# Mutating a nanobody against a helix-turn-helix protein

The target is a helix-turn-helix domain-containing protein from Alphaproteobacteria: MLTPEHIRAARALLGWGQSELAKAADLSVPTIKRVEASQDVIQATYATVIAIQTAFEAAGIQFTNAADGTIGVMLKKG

The starting nanobody, numbered sequentially along its chain: QVQLQESGGGLVQAGGSLRLSCAASGYSISDYALGWYRQAPGKEREFVAAITLLGGTYYADSVKGRFTISRDNAKNTVYLQMNSLKPEDTAVYYCAAGSAARPSLRYWGQGTQVTVSS

Backbone model:
Amino acid sequence: MLTPEHIRAARALLGWGQSELAKAADLSVPTIKRVEASQDVIQATYATVIAIQTAFEAAGIQFTNAADGTIGVMLKKG
Amino acid sequence: QVQLQESGGGLVQAGGSLRLSCAASGYSISDYALGWYRQAPGKEREFVAAITLLGGTYYADSVKGRFTISRDNAKNTVYLQMNSLKPEDTAVYYCAAGSAARPSLRYWGQGTQVTVSS
């Protein structure tokens, strides 16, 4: 499940502010702010989470989740 | 033009299984996030499942563990395997797609009816 930590880490790898993510995901900036303010689990619709992950994947981000709870965020430079 | 066509719906007894298919034309699904929504009579359309560009999957809590979404890029088709069906799963199921440029699931099929009898 995508977490606020995944989002912040992915933005940092891309050098994106919240406005760049909002544009890429076809979402509002207030939506991105609310999603990132969640503590442990994103409190957003599935459509919102899917749009965010899809935008990051299109930009070269790969997310991983190990069974032990390890969070992985990688950027494939092209 | 993006076009989605669902199939595989029908009448099934509670506890049974169905596999829905969604064939895409006018684009390659490898560039899209794909999902399934459903709408029962008198209710709002609700999210069921989605698969992202790199294979991340999401499921509504009501179907998690019973439904499986998958994609076959060579056949340009996304699937929803529905197991342990319940009467409350009765709905019209819609395939949906969102691109990298517009990641929202905004392109819709015409829907396929699933009816689960008790």
């Amino acid at each position: 499940m995508l977490t606020p930590e995944h989002i912040r880490a992915a933005r940092a790898l891309l050098g994106w502010g919240q406005s760049e993510l909002a544009k890429a995901a076809d979402l509002s900036v207030p939506t991105i702010k609310r999603v990132e303010a969640s503590q442990d689990v994103i409190q957003a619709t599935y459509a919102t989470v899917i749009a965010i992950q899809t935008a990051f994947e299109a930009a070269g981000i790969q997310f991983t989740n190990a069974a032990d709870g390890t969070i992985g965020v990688m950027l494939k430079k092209g | 033009q993006v076009q989605l066509q669902e199939s595989g719906g029908g009448l099934v007894q509670a506890g049974g299984s169905l596999r829905l298919s969604c064939a895409a034309s006018g684009y390659s699904i490898s560039d899209y996030a794909l999902g399934w929504y459903r709408q029962a009579p008198g209710k709002e359309r609700e999210f069921v499942a989605a698969i992202t560009l790199l294979g991340g999957t999401y499921y509504a809590d009501s179907v998690k563990g019973r439904f499986t979404i998958s994609r076959d890029n060579a056949k340009n088709t996304v699937y929803l395997q529905m197991n342990s069906l319940k009467p409350e799963d009765t709905a019209v199921y819609y395939c949906a797609a969102g691109s990298a440029a517009r990641p929202s699931l905004r392109y819709w099929g015409q829907g396929t009816q699933v009816t689960v009898s008790s």

All structures and outcomes here come from computation, not from an assay.

## Ala33→Arg

What happens when a small CDR1 side chain becomes long and charged? The binder's Ala33 rests against the target's Thr54. With arginine, predicted binding is far weaker, and no reliable pose emerges. There is probably too little room against the target helix, so the starting design remains the running best.

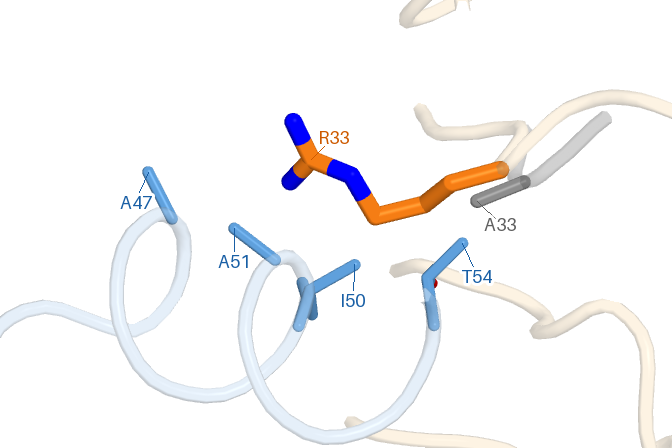
Ala33→Arg overlaid on the earlier pose near target Ile50 and Thr54, with the old side chain gray, the new one orange and target residues blue. Dashes in these pictures mark polar contacts in a single prediction; the description keeps to bonds found in a majority of the models.

## Leu54→Ser and Ser104→His

How do two polar replacements fare? The binder's Leu54, in CDR2, lies against target Glu57 and hydrogen-bonds to it through the backbone. Ser104, in CDR3, grazes target Ala25, Asp26 and Ala51. The variant comes out far behind in the prediction, with no dependable pose. Lost leucine packing is one possible cause.

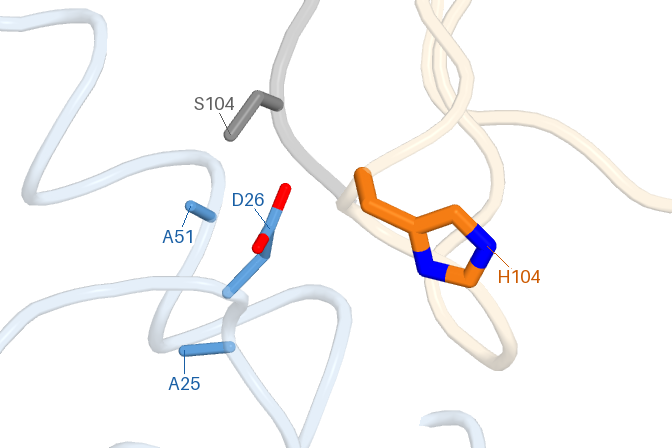
Ser104→His overlaid on the earlier pose near target Ala25, Asp26 and Ala51.

## Leu53→His and Ser99→Gln

And larger polar side chains near the target's Thr54? The binder's Leu53 packs there and makes a backbone hydrogen bond to target Glu57, while Ser99 only brushes Thr54. Computed binding goes down sharply, leaving the placement uncertain. Histidine may fit leucine's spot poorly, or glutamine may crowd it.

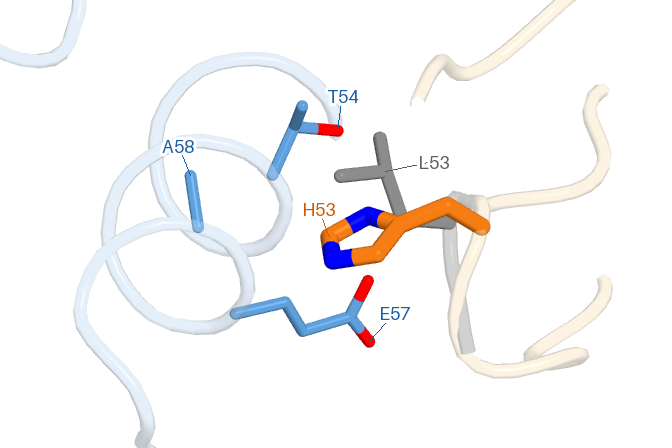
Leu53→His overlaid on the earlier pose near target Thr54, Glu57 and Ala58.

## Ser104→Gly and Arg106→Tyr

What does trading charge for a ring do in CDR3? The binder's Arg106 forms a salt bridge with target Asp26, which Ser104 barely reaches. The predicted effect is strongly negative, with no trustworthy pose. Tyrosine cannot keep the charge pairing, and glycine may also loosen the loop.

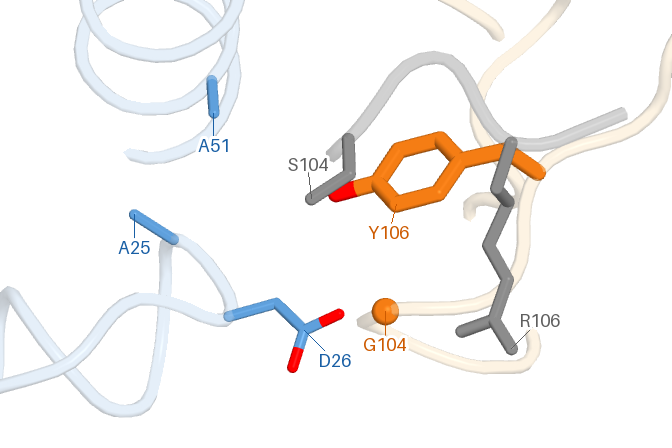
Arg106→Tyr and Ser104→Gly overlaid on the earlier pose near target Ala25 and Asp26.

## Ala50→Arg and Thr52→Ala

What if one CDR2 residue grows while another shrinks? The binder's Ala50 touches target Ile50, and Thr52 packs against target Gln53 and hydrogen-bonds to Glu57. Predicted binding is much weaker, and the complex is poorly defined. Either a charge crowded against isoleucine or the missing threonine hydroxyl could explain it.

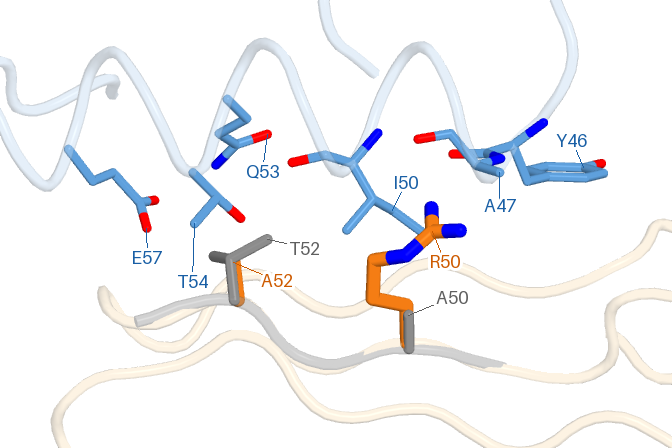
Thr52→Ala and Ala50→Arg overlaid on the earlier pose near target Ile50, Gln53 and Glu57.

## Thr52→Trp and Pro103→Leu

How does extra hydrophobic bulk play out? The binder's Thr52 contacts target Gln53 and Glu57, while Pro103 nestles among target Ala25, Ala51, Thr54 and Ala55. This pair comes out well behind in the prediction, without a credible pose. Tryptophan lacks threonine's hydroxyl, and leucine gives up a rigid ring that probably shapes CDR3.

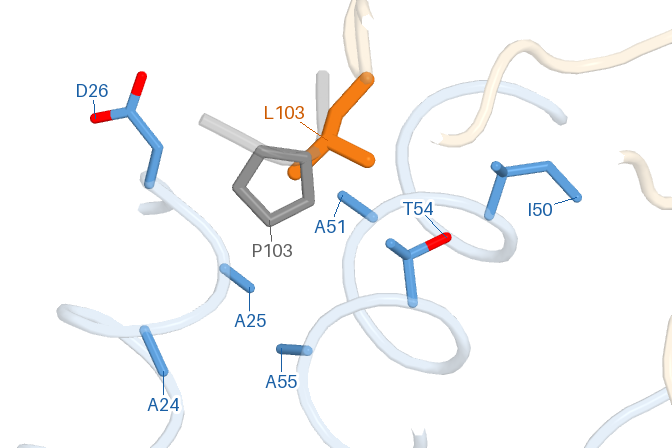
Pro103→Leu near target Ala25, Ala51, Thr54 and Ala55.

## Leu54→Trp and Leu105→Gly

What about enlarging one leucine and removing another? The binder's Leu54 sits against target Glu57, and Leu105 skims target Ile50. Computed binding goes down steeply, and no pose is convincing. Tryptophan may fit badly, or glycine may leave a gap beside Ile50.

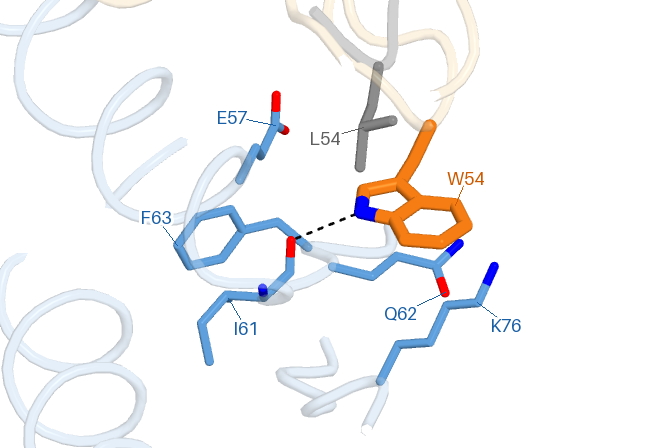
Leu54→Trp near target Glu57, Ile61 and Gln62.

## Thr52→Trp and Pro103→Tyr

How does the tryptophan do with an aromatic partner? Again the binder's Thr52 starts against target Gln53 and Glu57, and Pro103 in the target's alanine-rich patch. The predicted effect is heavily negative, with the pose unresolved. The repeated tryptophan could be responsible, as could losing proline.

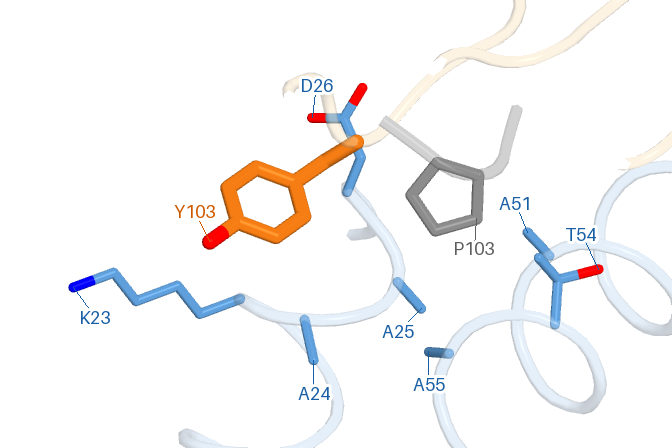
Pro103→Tyr overlaid on the earlier pose near target Ala25, Ala51 and Thr54.

## Arg102→His

How much does a glancing contact matter? The binder's Arg102, in CDR3, only just reaches target Asp26. With histidine, predicted binding is far weaker and no firm pose appears. So light a contact hardly explains this, though arginine's positive charge may attract the aspartate from a distance.

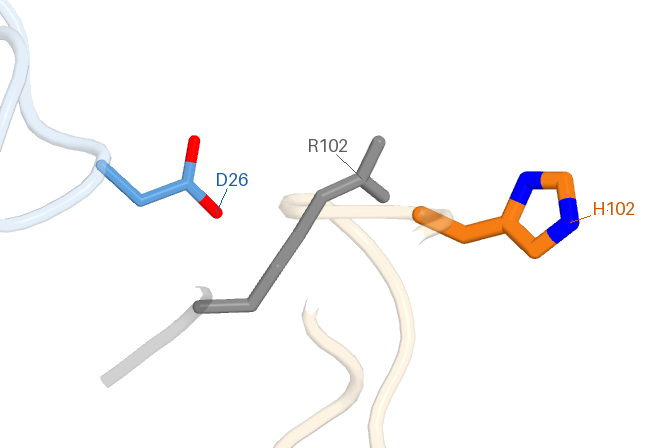
Arg102→His overlaid on the earlier pose near target Asp26.

## Leu105→Phe

What does an aromatic ring do at binder position 105? The leucine there makes only faint contact with target Ile50. The variant comes out ahead in the prediction and becomes the running best. Phe105 packs against Ile50, its broad ring probably covering hydrophobic surface that leucine barely reached.

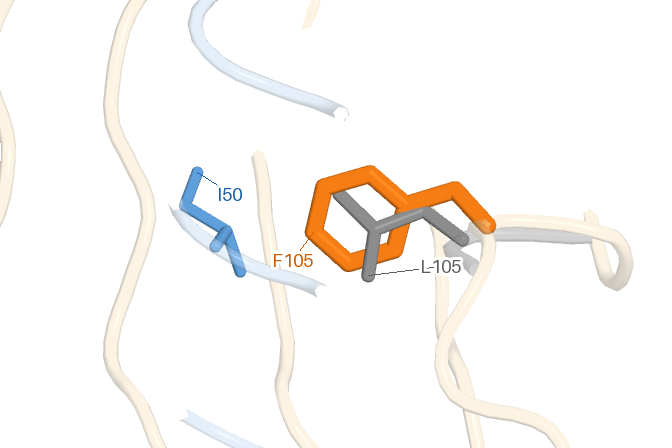
Leu105→Phe beside target Ile50.

## Tyr58→His and Pro103→Val

What follows from swapping two ringed residues? The binder's Tyr58, in CDR2, lies across target Met1, Tyr46, Val49, Ile50 and Gln53, hydrogen-bonding to the last. Pro103 occupies the target's alanine-rich patch. Computed binding goes down a long way, with no reliable pose. Histidine probably covers less of tyrosine's footprint, and valine lacks proline's backbone constraint.

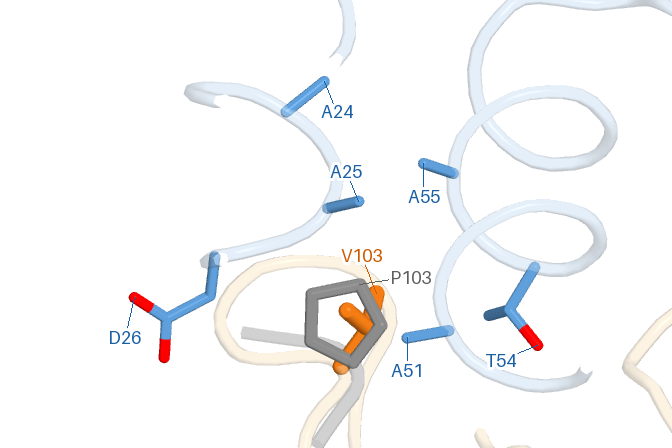
Pro103→Val near target Ala25, Ala51, Thr54 and Ala55.

## Gly56→Ser and Ser104→Trp

What if two small residues grow? The binder's Gly56, in CDR2, grazes target Gln53, and in the running best Ser104 hydrogen-bonds to target Asp26. Predicted binding is stronger, and both mutations are carried forward. Ser56 hydrogen-bonds to Gln53, while Trp104 trades the Asp26 bond for packing on target Leu27 and Ala47. The added hydroxyl, the larger nonpolar contact or both may account for the gain.

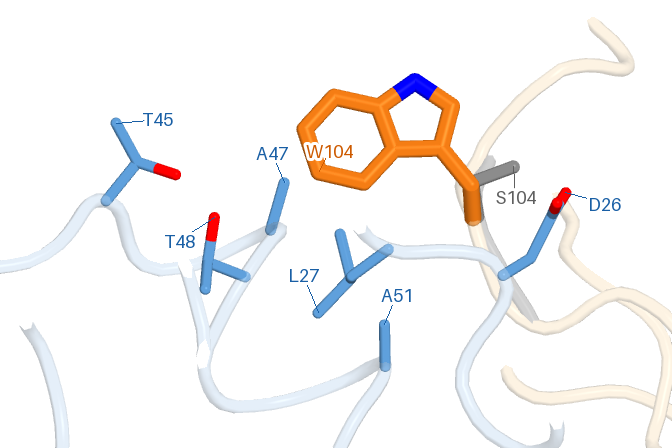
Ser104→Trp near target Asp26, Leu27 and Ala47.

## Asp31→Arg and Leu34→Phe

Do mutations outside the contact surface register? Neither Asp31 nor Leu34, in the binder's CDR1, touches the target steadily. The predicted effect is positive, making this the new running best. Arg31 just brushes target Ala58 and Phe34 makes no steady contact, so contacts explain little. Altered charge or loop support might contribute.

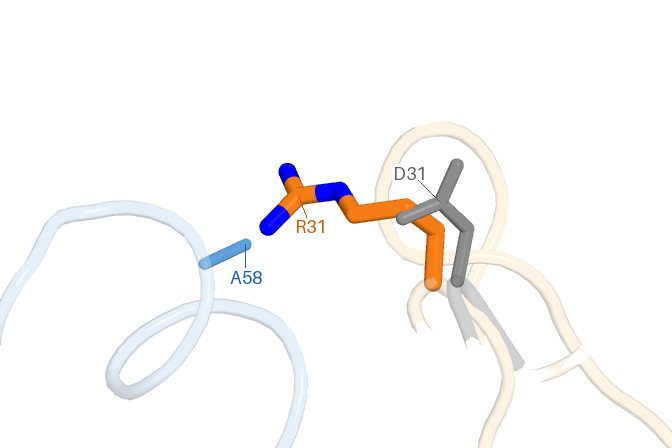
Asp31→Arg near target Ala58.

## Pro103→Val and Arg106→Trp

How does a more hydrophobic CDR3 fare? The binder's Pro103 now touches target Ala24 along with its earlier partners, and Arg106 still pairs with target Asp26. The variant comes out far behind in the prediction, lacking a dependable pose. Losing proline's shape and losing the salt bridge are both plausible causes.

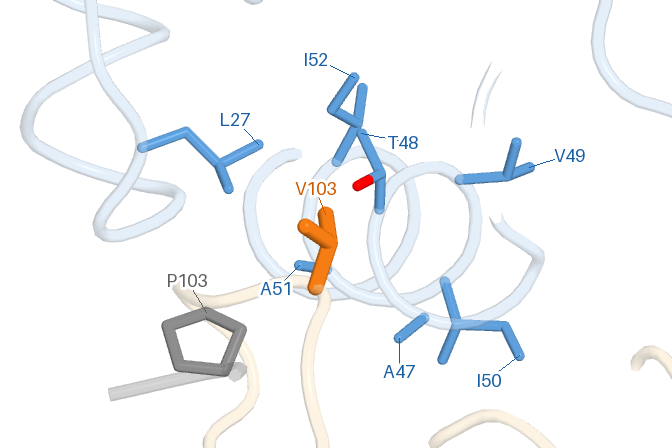
Pro103→Val overlaid on the earlier pose near target Ala47, Ile50 and Ala51.

## Leu54→Asp and Trp104→Ser

What about making two nonpolar contacts polar? The binder's Leu54 meets target Glu57, and Trp104 covers target Leu27 and Ala47. Predicted binding is much weaker, with no settled pose. Serine gives up tryptophan's packing, but earlier designs held a pose with it, so suspicion falls on repulsion between Asp54 and Glu57.

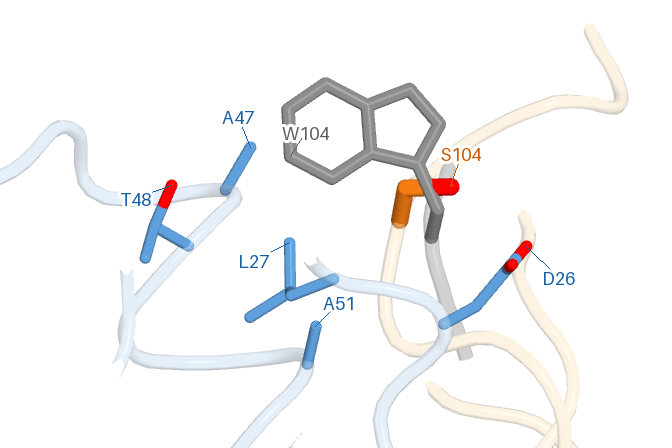
Trp104→Ser overlaid on the earlier pose near target Leu27 and Ala47.

## Leu53→Ile and Ser99→Thr

What do two conservative swaps do? The binder's Leu53 now packs against target Thr54 and Ala58, keeping its backbone bond to Glu57, while Ser99 grazes Thr54. Computed binding goes down, and the running best stands. Ile53 keeps the Thr54 and Glu57 contacts but loses Ala58, and Thr99 still barely reaches Thr54. Isoleucine's different branching may be the cost, though neither mutation is tested alone.

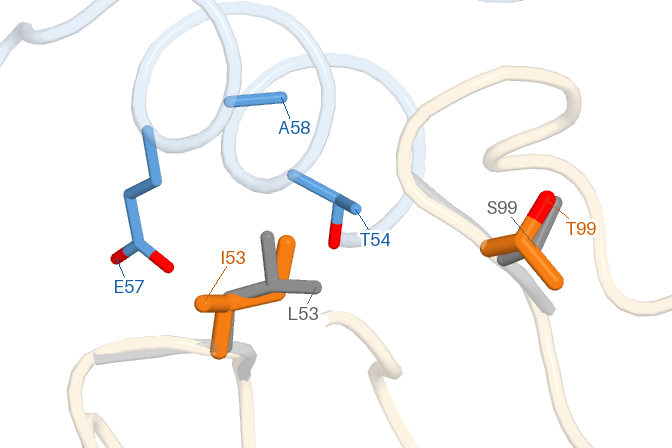
Leu53→Ile and Ser99→Thr near target Thr54, Glu57 and Ala58.

## The overall best design

The best design carries Asp31→Arg, Leu34→Phe, Gly56→Ser, Ser104→Trp and Leu105→Phe. Its predicted binding is far stronger than the starting design's, and its interface is modelled with confidence.

Its sequence: QVQLQESGGGLVQAGGSLRLSCAASGYSISRYAFGWYRQAPGKEREFVAAITLLGSTYYADSVKGRFTISRDNAKNTVYLQMNSLKPEDTAVYYCAAGSAARPWFRYWGQGTQVTVSS

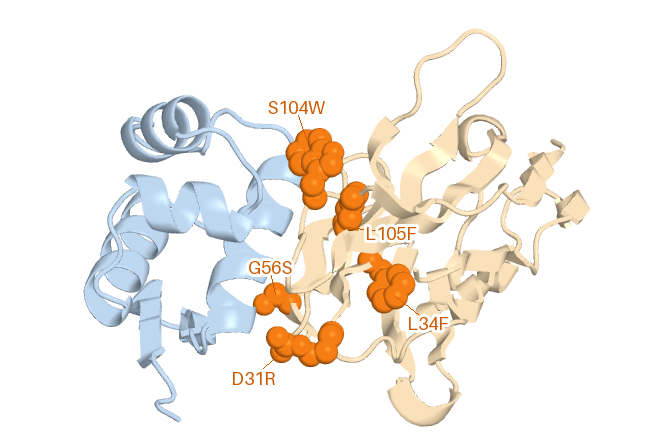
The final complex, with the target pale blue, the binder pale orange and the side chains that differ from the start as orange spheres.

## What this target wants

The predictions favor nonpolar cover for the target helix running from Tyr46 to Ala58. Binder Phe47, Ala50, Tyr58 and Phe105 surround target Ile50, while small Ala33 and Leu53 meet target Thr54. Compact Pro103 fits the alanine-rich patch, and broad Trp104 reaches target Leu27 and Ala47.

They also favor polar partners around that core. Binder Thr52 and the backbones of Leu53 and Leu54 hydrogen-bond to target Glu57, Ser56 and Tyr58 to Gln53, and the Tyr59 backbone to Tyr46. Positively charged Arg102 and Arg106 both form salt bridges with target Asp26 in the final model.

The clearest things to avoid are arginine at binder position 33 and histidine at 102. Variants replacing Ala50, Thr52, Leu53, Leu54, Tyr58, Pro103 or Arg106 also fall behind, though always alongside a second mutation. Overall, the predictions favor keeping those established contacts and building out from residues that only graze the target, as with phenylalanine at 105.